Researcher: Which surface of the target, a bacterial DUF4160 domain-containing protein, does this minibinder cover?

Modeller: Its two helices lie across a helical face of mixed nonpolar and charged residues, and along a proline-rich tail. Every structure and binding effect here is a model's prediction, presumably reasonable but unmeasured.

Researcher: The target sequence is: MPTISMFYGILILMFFRDNRQHHLPHIHVRYQGEEAAIAIEDGSILGGRIPPKQLKLVQAWIEIHKEALITNWELAVNGEEPFRIPPLQ

The starting binder, our first baseline, is: DEEAEIRALIREAREEQAPTERRFRRAFREARREGASPEERRQLRRGFQESLEESAEMTEEVLERILRADQ

The predicted pose of the binder on its target:
């Protein structure tokens, strides 16, 4: 699965082909064995969970890089590999 | 209020990043529309990554403030 960023022990992944209940543009986040799907539009949790502080970090990162995330989603929908986005650092 | 300060820092970082990110979004859409070769698309990706990395320093304060917030 394509990893698009990693910071503070948090892995950010983006892949398309998920045709279940997550129709909105989204990312997958992994932290210490927990996983969540998070909407790019507003940072809401679509499924799963991660600890609150890590969620706040991801939500901040999403807001900062929203345009790049939308671009990555468009690439993924068209069968292209998403590019890496800088971490919070 | 600390949360409002953090939100303001996030907005500032976004405003600094968004023009570059929008420009590359337009460039990627144009490349698809014009049928750019895989090599041309890879070069566009590299240029975009380099541009994004140049501005990554602007997020350090956001990171530090969120990490220090214990509420």
């Amino acid at each position: 699965m394509p990893t698009i960023s990693m910071f503070y022990g948090i892995l950010i992944l983006m892949f398309f082909r998920d045709n279940r209940q997550h129709h909105l543009p989204h990312i997958h986040v992994r932290y210490q064995g927990e996983e969540a799907a998070i909407a790019i539009e507003d940072g809401s949790i679509l499924g799963g969970r991660i600890p609150p502080k890590q969620l706040k970090l991801v939500q901040a990162w999403i807001e900062i890089h929203k345009e790049a995330l939308i671009t990555n989603w468009e690439l993924a929908v068209n069968g292209e590999e998403p590019f890496r986005i800088p971490p919070l650092q | 209020d600390e949360e409002a300060e953090i939100r303001a820092l996030i907005r500032e970082a976004r405003e600094e990043q968004a023009p570059t990110e929008r420009r590359f979004r337009r460039a990627f859409r144009e490349a698809r529309r014009e049928g750019a070769s895989p090599e041309e698309r890879r070069q566009l990706r590299r240029g975009f990554q380099e541009s994004l990395e140049e501005s990554a320093e602007m997020t350090e304060e956001v990171l530090e403030r969120i990490l220090r917030a214990d509420q």

The first step changes binder isoleucine 10 to valine and arginine 25 to leucine. What happens?

Modeller: Computed binding goes up, and both substitutions enter the baseline. Val10 still rests on target Ala60. Leu25 trades a salt bridge with target Glu67 for packing against it, keeping Ile70 and Thr71, while binder Arg14 takes up a bridge to Glu67. Neither substitution can be credited alone.

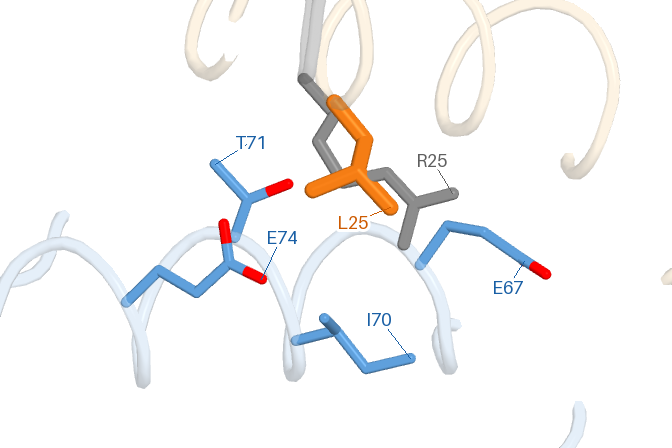
Arginine 25 to leucine, old side chain gray and new orange, with target Glu67, Ile70, Thr71 and Glu74 in blue. In every panel, a dashed line is a polar contact in that particular model; the text goes by what most predictions agree on, which may be fewer bonds.

Researcher: From there, arginine 22 to glutamine and leucine 25 to lysine?

Modeller: That is expected to reduce affinity, so the baseline stays. Gln22 still touches target Glu67. Lys25 pairs with that glutamate but leaves Thr71, and binder Arg14 loses its bridge, so one charge pair merely replaces another.

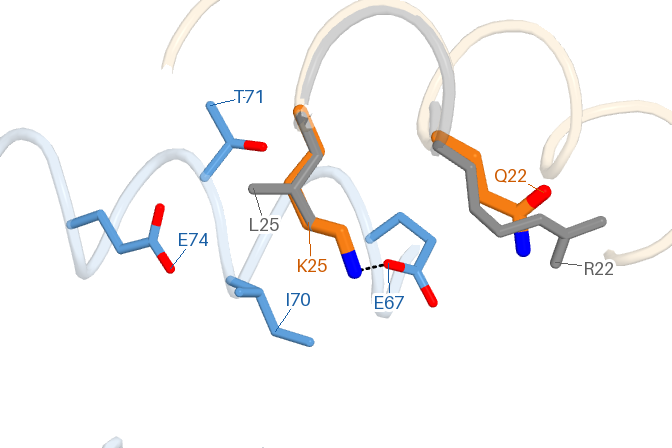
Leucine 25 to lysine and arginine 22 to glutamine, with target Glu67, Ile70 and Thr71.

Researcher: Isoleucine 6 to valine with alanine 56 to isoleucine?

Modeller: Computed binding goes down sharply. Binder position 6 has no stable contact either way. Ala56 sits against target Pro86, whereas Ile56 only grazes Gln89, suggesting little room for bulk there.

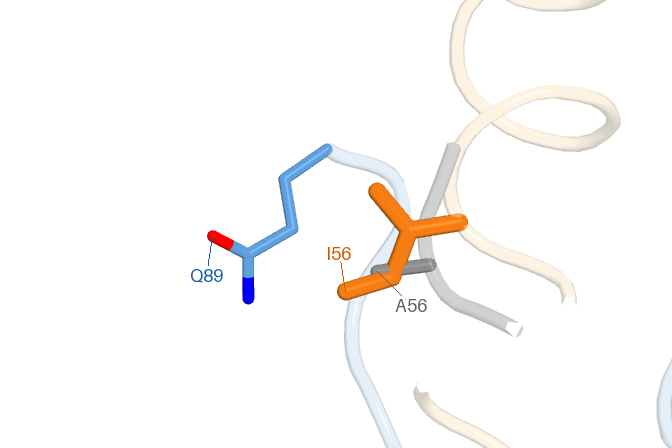
Alanine 56 to isoleucine, overlaid near target Gln89.

Researcher: What about alanine 56 to tyrosine and isoleucine 66 to leucine?

Modeller: Expected affinity falls a long way. Tyr56 meets target Pro87 instead of Pro86, and Leu66 loses isoleucine's hold on target Lys56 and Leu57. Either could be responsible.

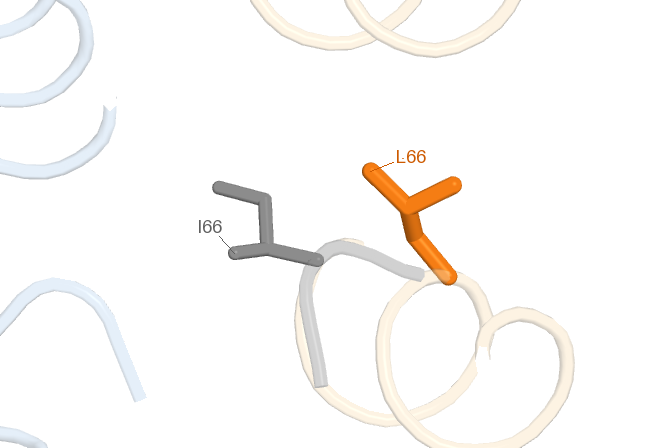
Isoleucine 66 to leucine, with the old binder overlaid on the new pose.

Researcher: Isoleucine 6 to tyrosine and leucine 67 to glutamate?

Modeller: The pair is expected to reduce affinity greatly. Tyr6 reaches target Lys56, but Glu67 gives up packing on target Tyr8 and a backbone hydrogen bond to Lys53. A charge may be unwelcome against that aromatic ring.

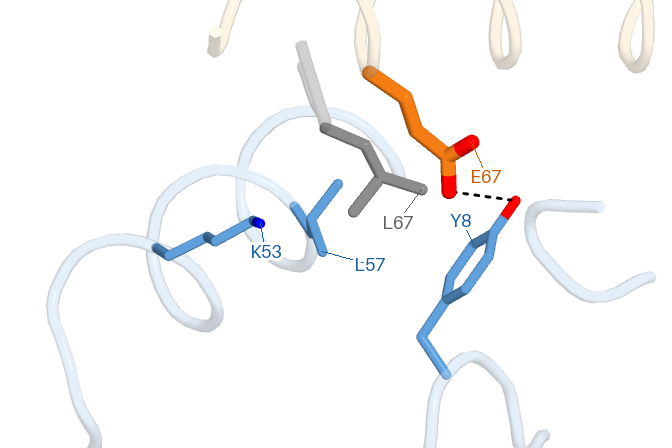
Leucine 67 to glutamate, with target Tyr8, Lys53 and Leu57.

Researcher: Alanine 13 to phenylalanine, plus threonine 59 to lysine?

Modeller: Computed binding drops steeply. Phe13 keeps contact with target Ile64, while Lys59 leaves target Leu88 and Gln89 to hydrogen-bond with His65. Binder Gln17 loses that histidine, perhaps crowded out by the larger side chains.

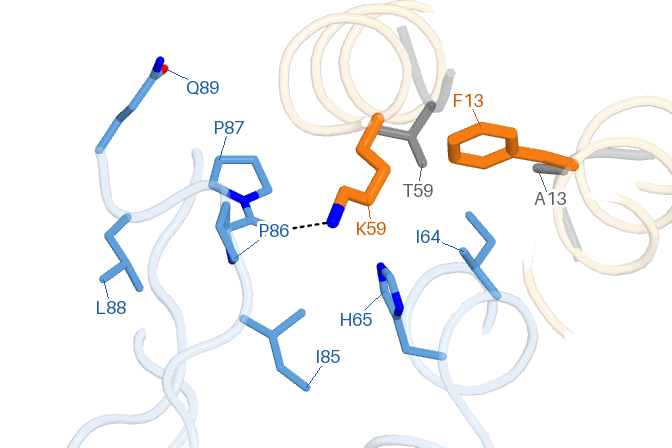
Threonine 59 to lysine and alanine 13 to phenylalanine, with target Ile64, His65 and Ile85 through Gln89.

Researcher: How do phenylalanine 28 to tyrosine and valine 62 to isoleucine fare?

Modeller: Computed binding goes down. Tyr28 gains a hydrogen bond to target Glu80 and keeps Leu75, but leaves Thr71. Ile62 only brushes target Ile64, where valine sits snugly. The polar gain may not repay the lost packing.

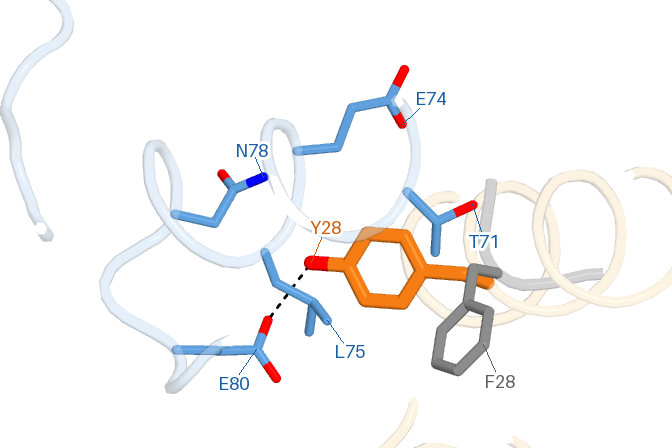
Phenylalanine 28 to tyrosine, with target Thr71, Glu74, Leu75 and Glu80.

Researcher: Alanine 13 to histidine and isoleucine 66 to valine?

Modeller: Predicted affinity is much lower. The binder cannot be placed reliably, so new contacts offer no explanation. In the baseline, Ala13 lies against target Ile64, and Ile66 against target Lys56 and Leu57.

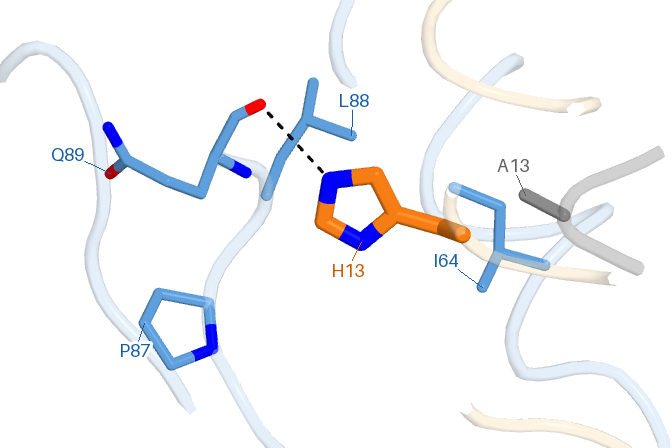
Alanine 13 to histidine, with target Ile64, Pro87, Leu88 and Gln89.

Researcher: Glutamate 3 to tryptophan and glutamine 71 to aspartate?

Modeller: Computed binding is about level, and neither is kept. Trp3 settles on target Lys56, which glutamate hardly reaches, while Asp71 loses glutamine's contacts with target Lys53 and Lys56. The effects may cancel.

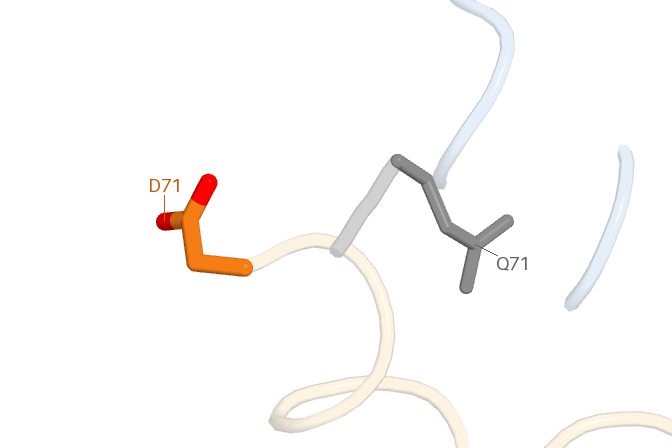
Glutamine 71 to aspartate, with the old binder overlaid on the new pose.

Researcher: Glutamate 60 to tyrosine with isoleucine 66 to glutamate?

Modeller: A large loss of affinity is expected. Tyr60 exchanges a backbone hydrogen bond with target Gln89 for contacts with Ile64, His65 and Leu88. Glu66 lets go of target Lys56 and Leu57, and binder Leu67 detaches too, suggesting that this helix end loosens.

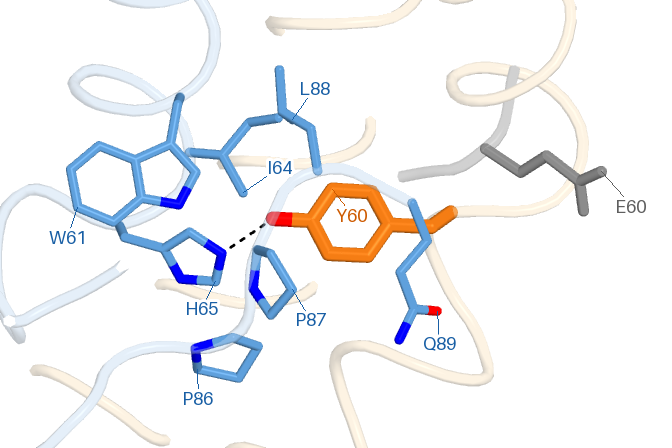
Glutamate 60 to tyrosine, with target Ile64, His65, Leu88 and Gln89.

Researcher: Arginine 14 to glutamate and leucine 67 to methionine?

Modeller: Computed binding goes far down, and the binder shifts. Glu14 loses the bridge to target Glu67 and is plausibly repelled by it and Glu63. Met67 holds neither target Tyr8 nor Lys53.

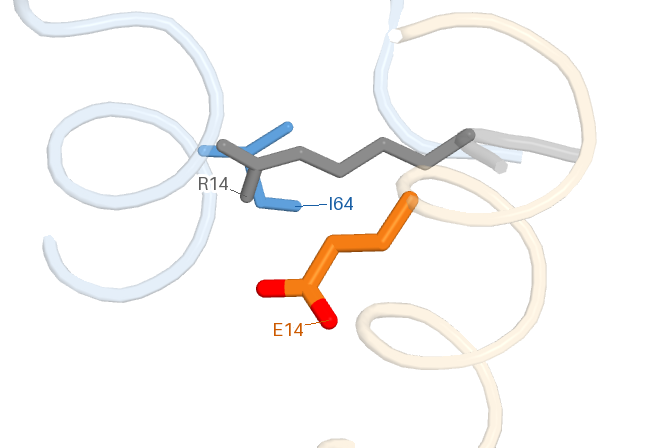
Arginine 14 to glutamate, overlaid near target Ile64.

Researcher: Glutamine 49 to arginine alongside isoleucine 66 to leucine?

Modeller: This step is expected to reduce affinity markedly. Arg49 loses glutamine's hydrogen bond to the backbone of target Arg84, and Leu66 again finds no lasting contact. Isoleucine's branching may matter, beyond its being nonpolar.

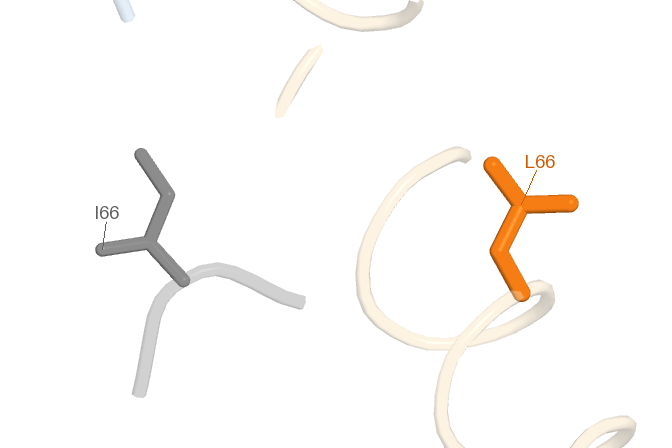
Isoleucine 66 to leucine, with old and new binders superimposed.

Researcher: Glutamine 49 to leucine and leucine 63 to phenylalanine?

Modeller: Predicted affinity hardly moves, so the baseline stands. Leu49 swaps that hydrogen bond for packing on target Pro86 and Leu88. Phe63 keeps target Leu57, leaves Leu88 and adds Phe7, Tyr8, Trp61 and Pro87. Binder Arg14 loses its bridge, possibly offsetting the gains.

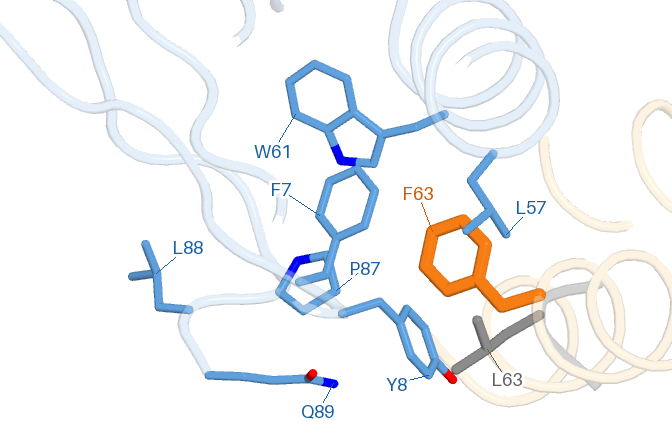
Leucine 63 to phenylalanine, with target Phe7, Tyr8, Leu57, Trp61 and Pro87.

Researcher: Glutamate 21 to aspartate and leucine 67 to alanine?

Modeller: Together they are expected to enhance affinity, and both join the baseline. Glu21 hydrogen-bonds to target His65 and nearby backbone, but holds its charge close to Glu67. The shorter Asp21 sheds both those bonds and that close approach, presumably easing repulsion. Ala67 preserves leucine's contacts with target Tyr8 and Lys53.

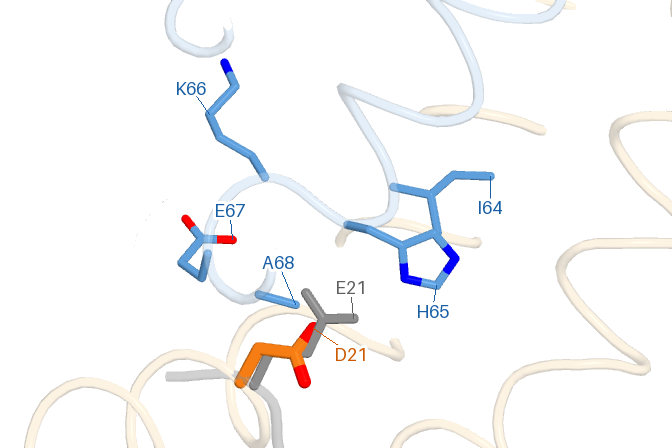
Glutamate 21 to aspartate, with target His65, Glu67 and Ala68.

Researcher: On that baseline, arginine 22 to asparagine and glutamine 49 to leucine?

Modeller: Computed binding plunges, leaving no trustworthy arrangement to inspect. In this baseline Arg22 forms a salt bridge with target Glu67, and Gln49 touches target Phe83. Leu49 is tolerated in an earlier pairing, so suspicion leans toward removing the arginine.

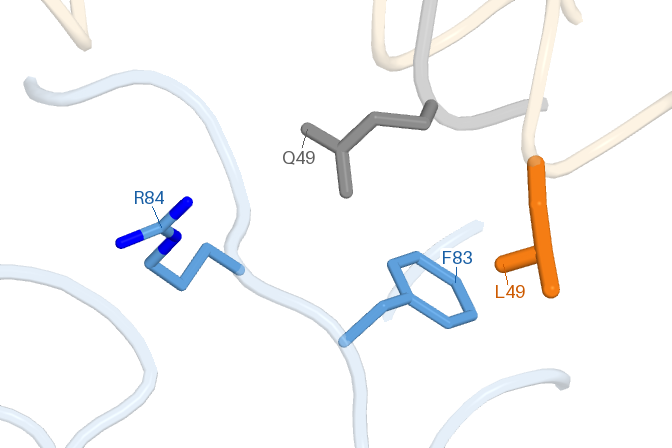
Glutamine 49 to leucine, with target Phe83 and Arg84.

Researcher: Arginine 45 to glutamine and leucine 52 to alanine?

Modeller: Expected affinity falls heavily, and the binder repositions. Gln45 keeps target Phe83 but loses the bridge to Glu80 and a hydrogen bond to the Glu81 backbone. Ala52 touches target Pro86 instead of Phe83 and Ile85. Both substitutions probably loosen the grip on the tail.

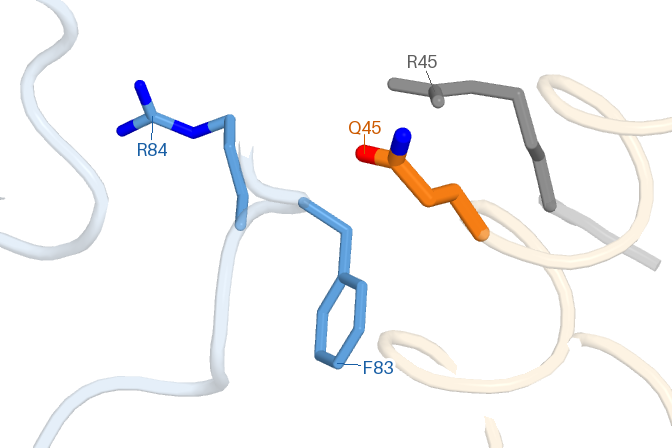
Arginine 45 to glutamine, overlaid near target Phe83 and Arg84.

Researcher: Arginine 22 to tyrosine and phenylalanine 48 to valine?

Modeller: Computed binding goes down greatly, and the binder's placement is uncertain. Tyrosine lacks the charge to pair with target Glu67, and valine is probably too small to span target Ala68, Thr71 and Phe83 as phenylalanine does.

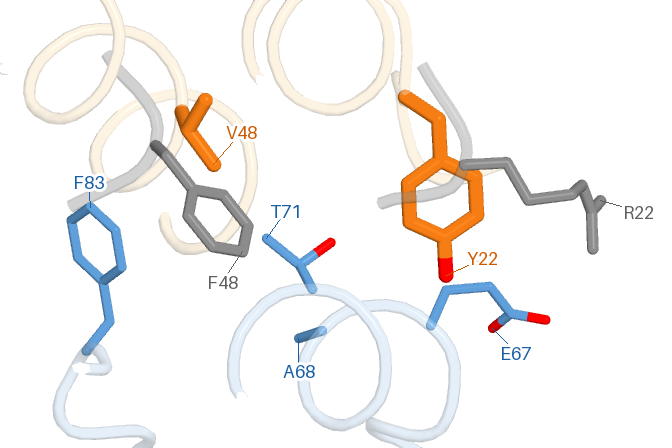
Arginine 22 to tyrosine and phenylalanine 48 to valine, laid onto the earlier pose with target Glu67, Ala68, Thr71 and Phe83.

Researcher: And arginine 22 to glutamate with phenylalanine 48 to asparagine?

Modeller: That is expected to reduce affinity severely, again without a dependable structure. By inference, Glu22 would repel target Glu67, and the small, polar Asn48 would cover the ring's patch poorly.

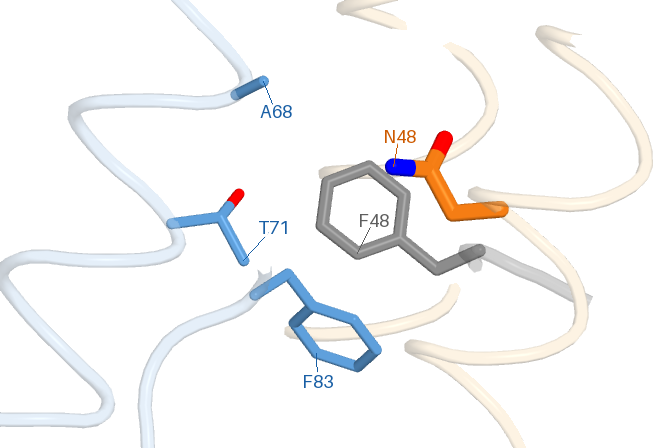
Phenylalanine 48 to asparagine, laid onto the earlier pose with target Ala68, Thr71 and Phe83.

Researcher: Leucine 25 to arginine and alanine 67 to leucine?

Modeller: Computed binding is essentially unchanged, and the baseline stays. Arg25 bridges to target Glu67 and leaves Thr71, while binder Arg14 loses its bridge. Leu67 matches alanine's contacts. Reversing these two costs little, hinting that Val10 and Asp21 matter more, though neither is tested alone.

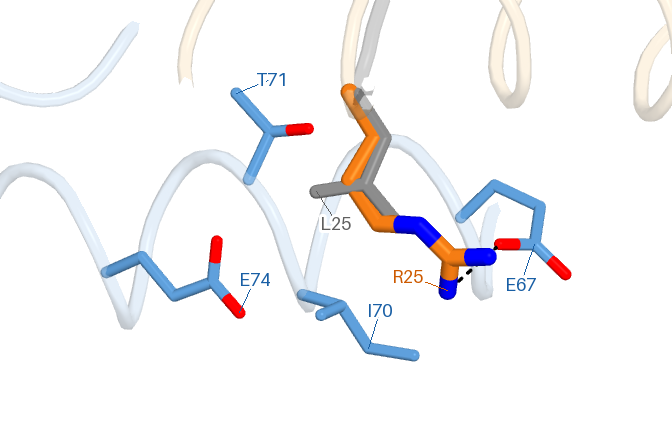
Leucine 25 to arginine, with target Glu67, Ile70, Thr71 and Glu74.

Researcher: Which design is best overall?

Modeller: The one carrying Val10, Asp21, Leu25 and Ala67, with a confidently modelled interface and computed binding far above the start. Its sequence is: DEEAEIRALVREAREEQAPTDRRFLRAFREARREGASPEERRQLRRGFQESLEESAEMTEEVLERIARADQ

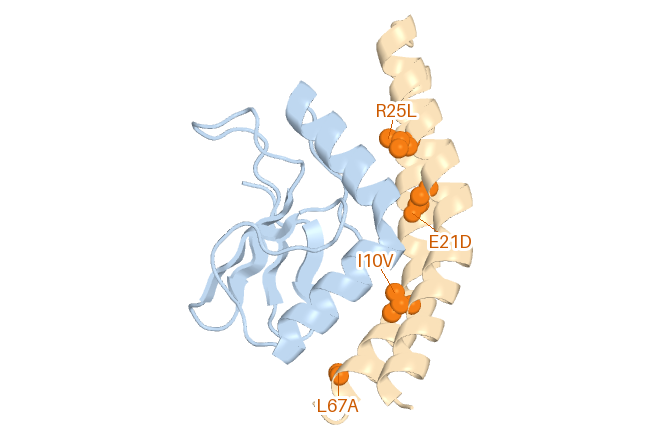
The final complex, target pale blue and binder pale orange, with substituted side chains as orange spheres.

Researcher: So what does this target want from a binder?

Modeller: Substitutions come in pairs here, so each preference is an inference. Around target Glu67, the predictions favor arginines at binder positions 14 and 22 and a short aspartate at 21. Binder Arg45 suits target Glu80, while binder Phe28, Phe48 and Leu52 supply large nonpolar surfaces around target Phe83. Binder position 66 favors isoleucine against target Lys56 and Leu57, and position 67 accepts alanine or leucine against target Tyr8.

The predictions disfavor bulk at binder positions 13 and 56, smaller side chains at 48 and 52, and glutamate at 14, 22, 66 or 67. They also give little reward for a new contact that comes at the cost of an existing one.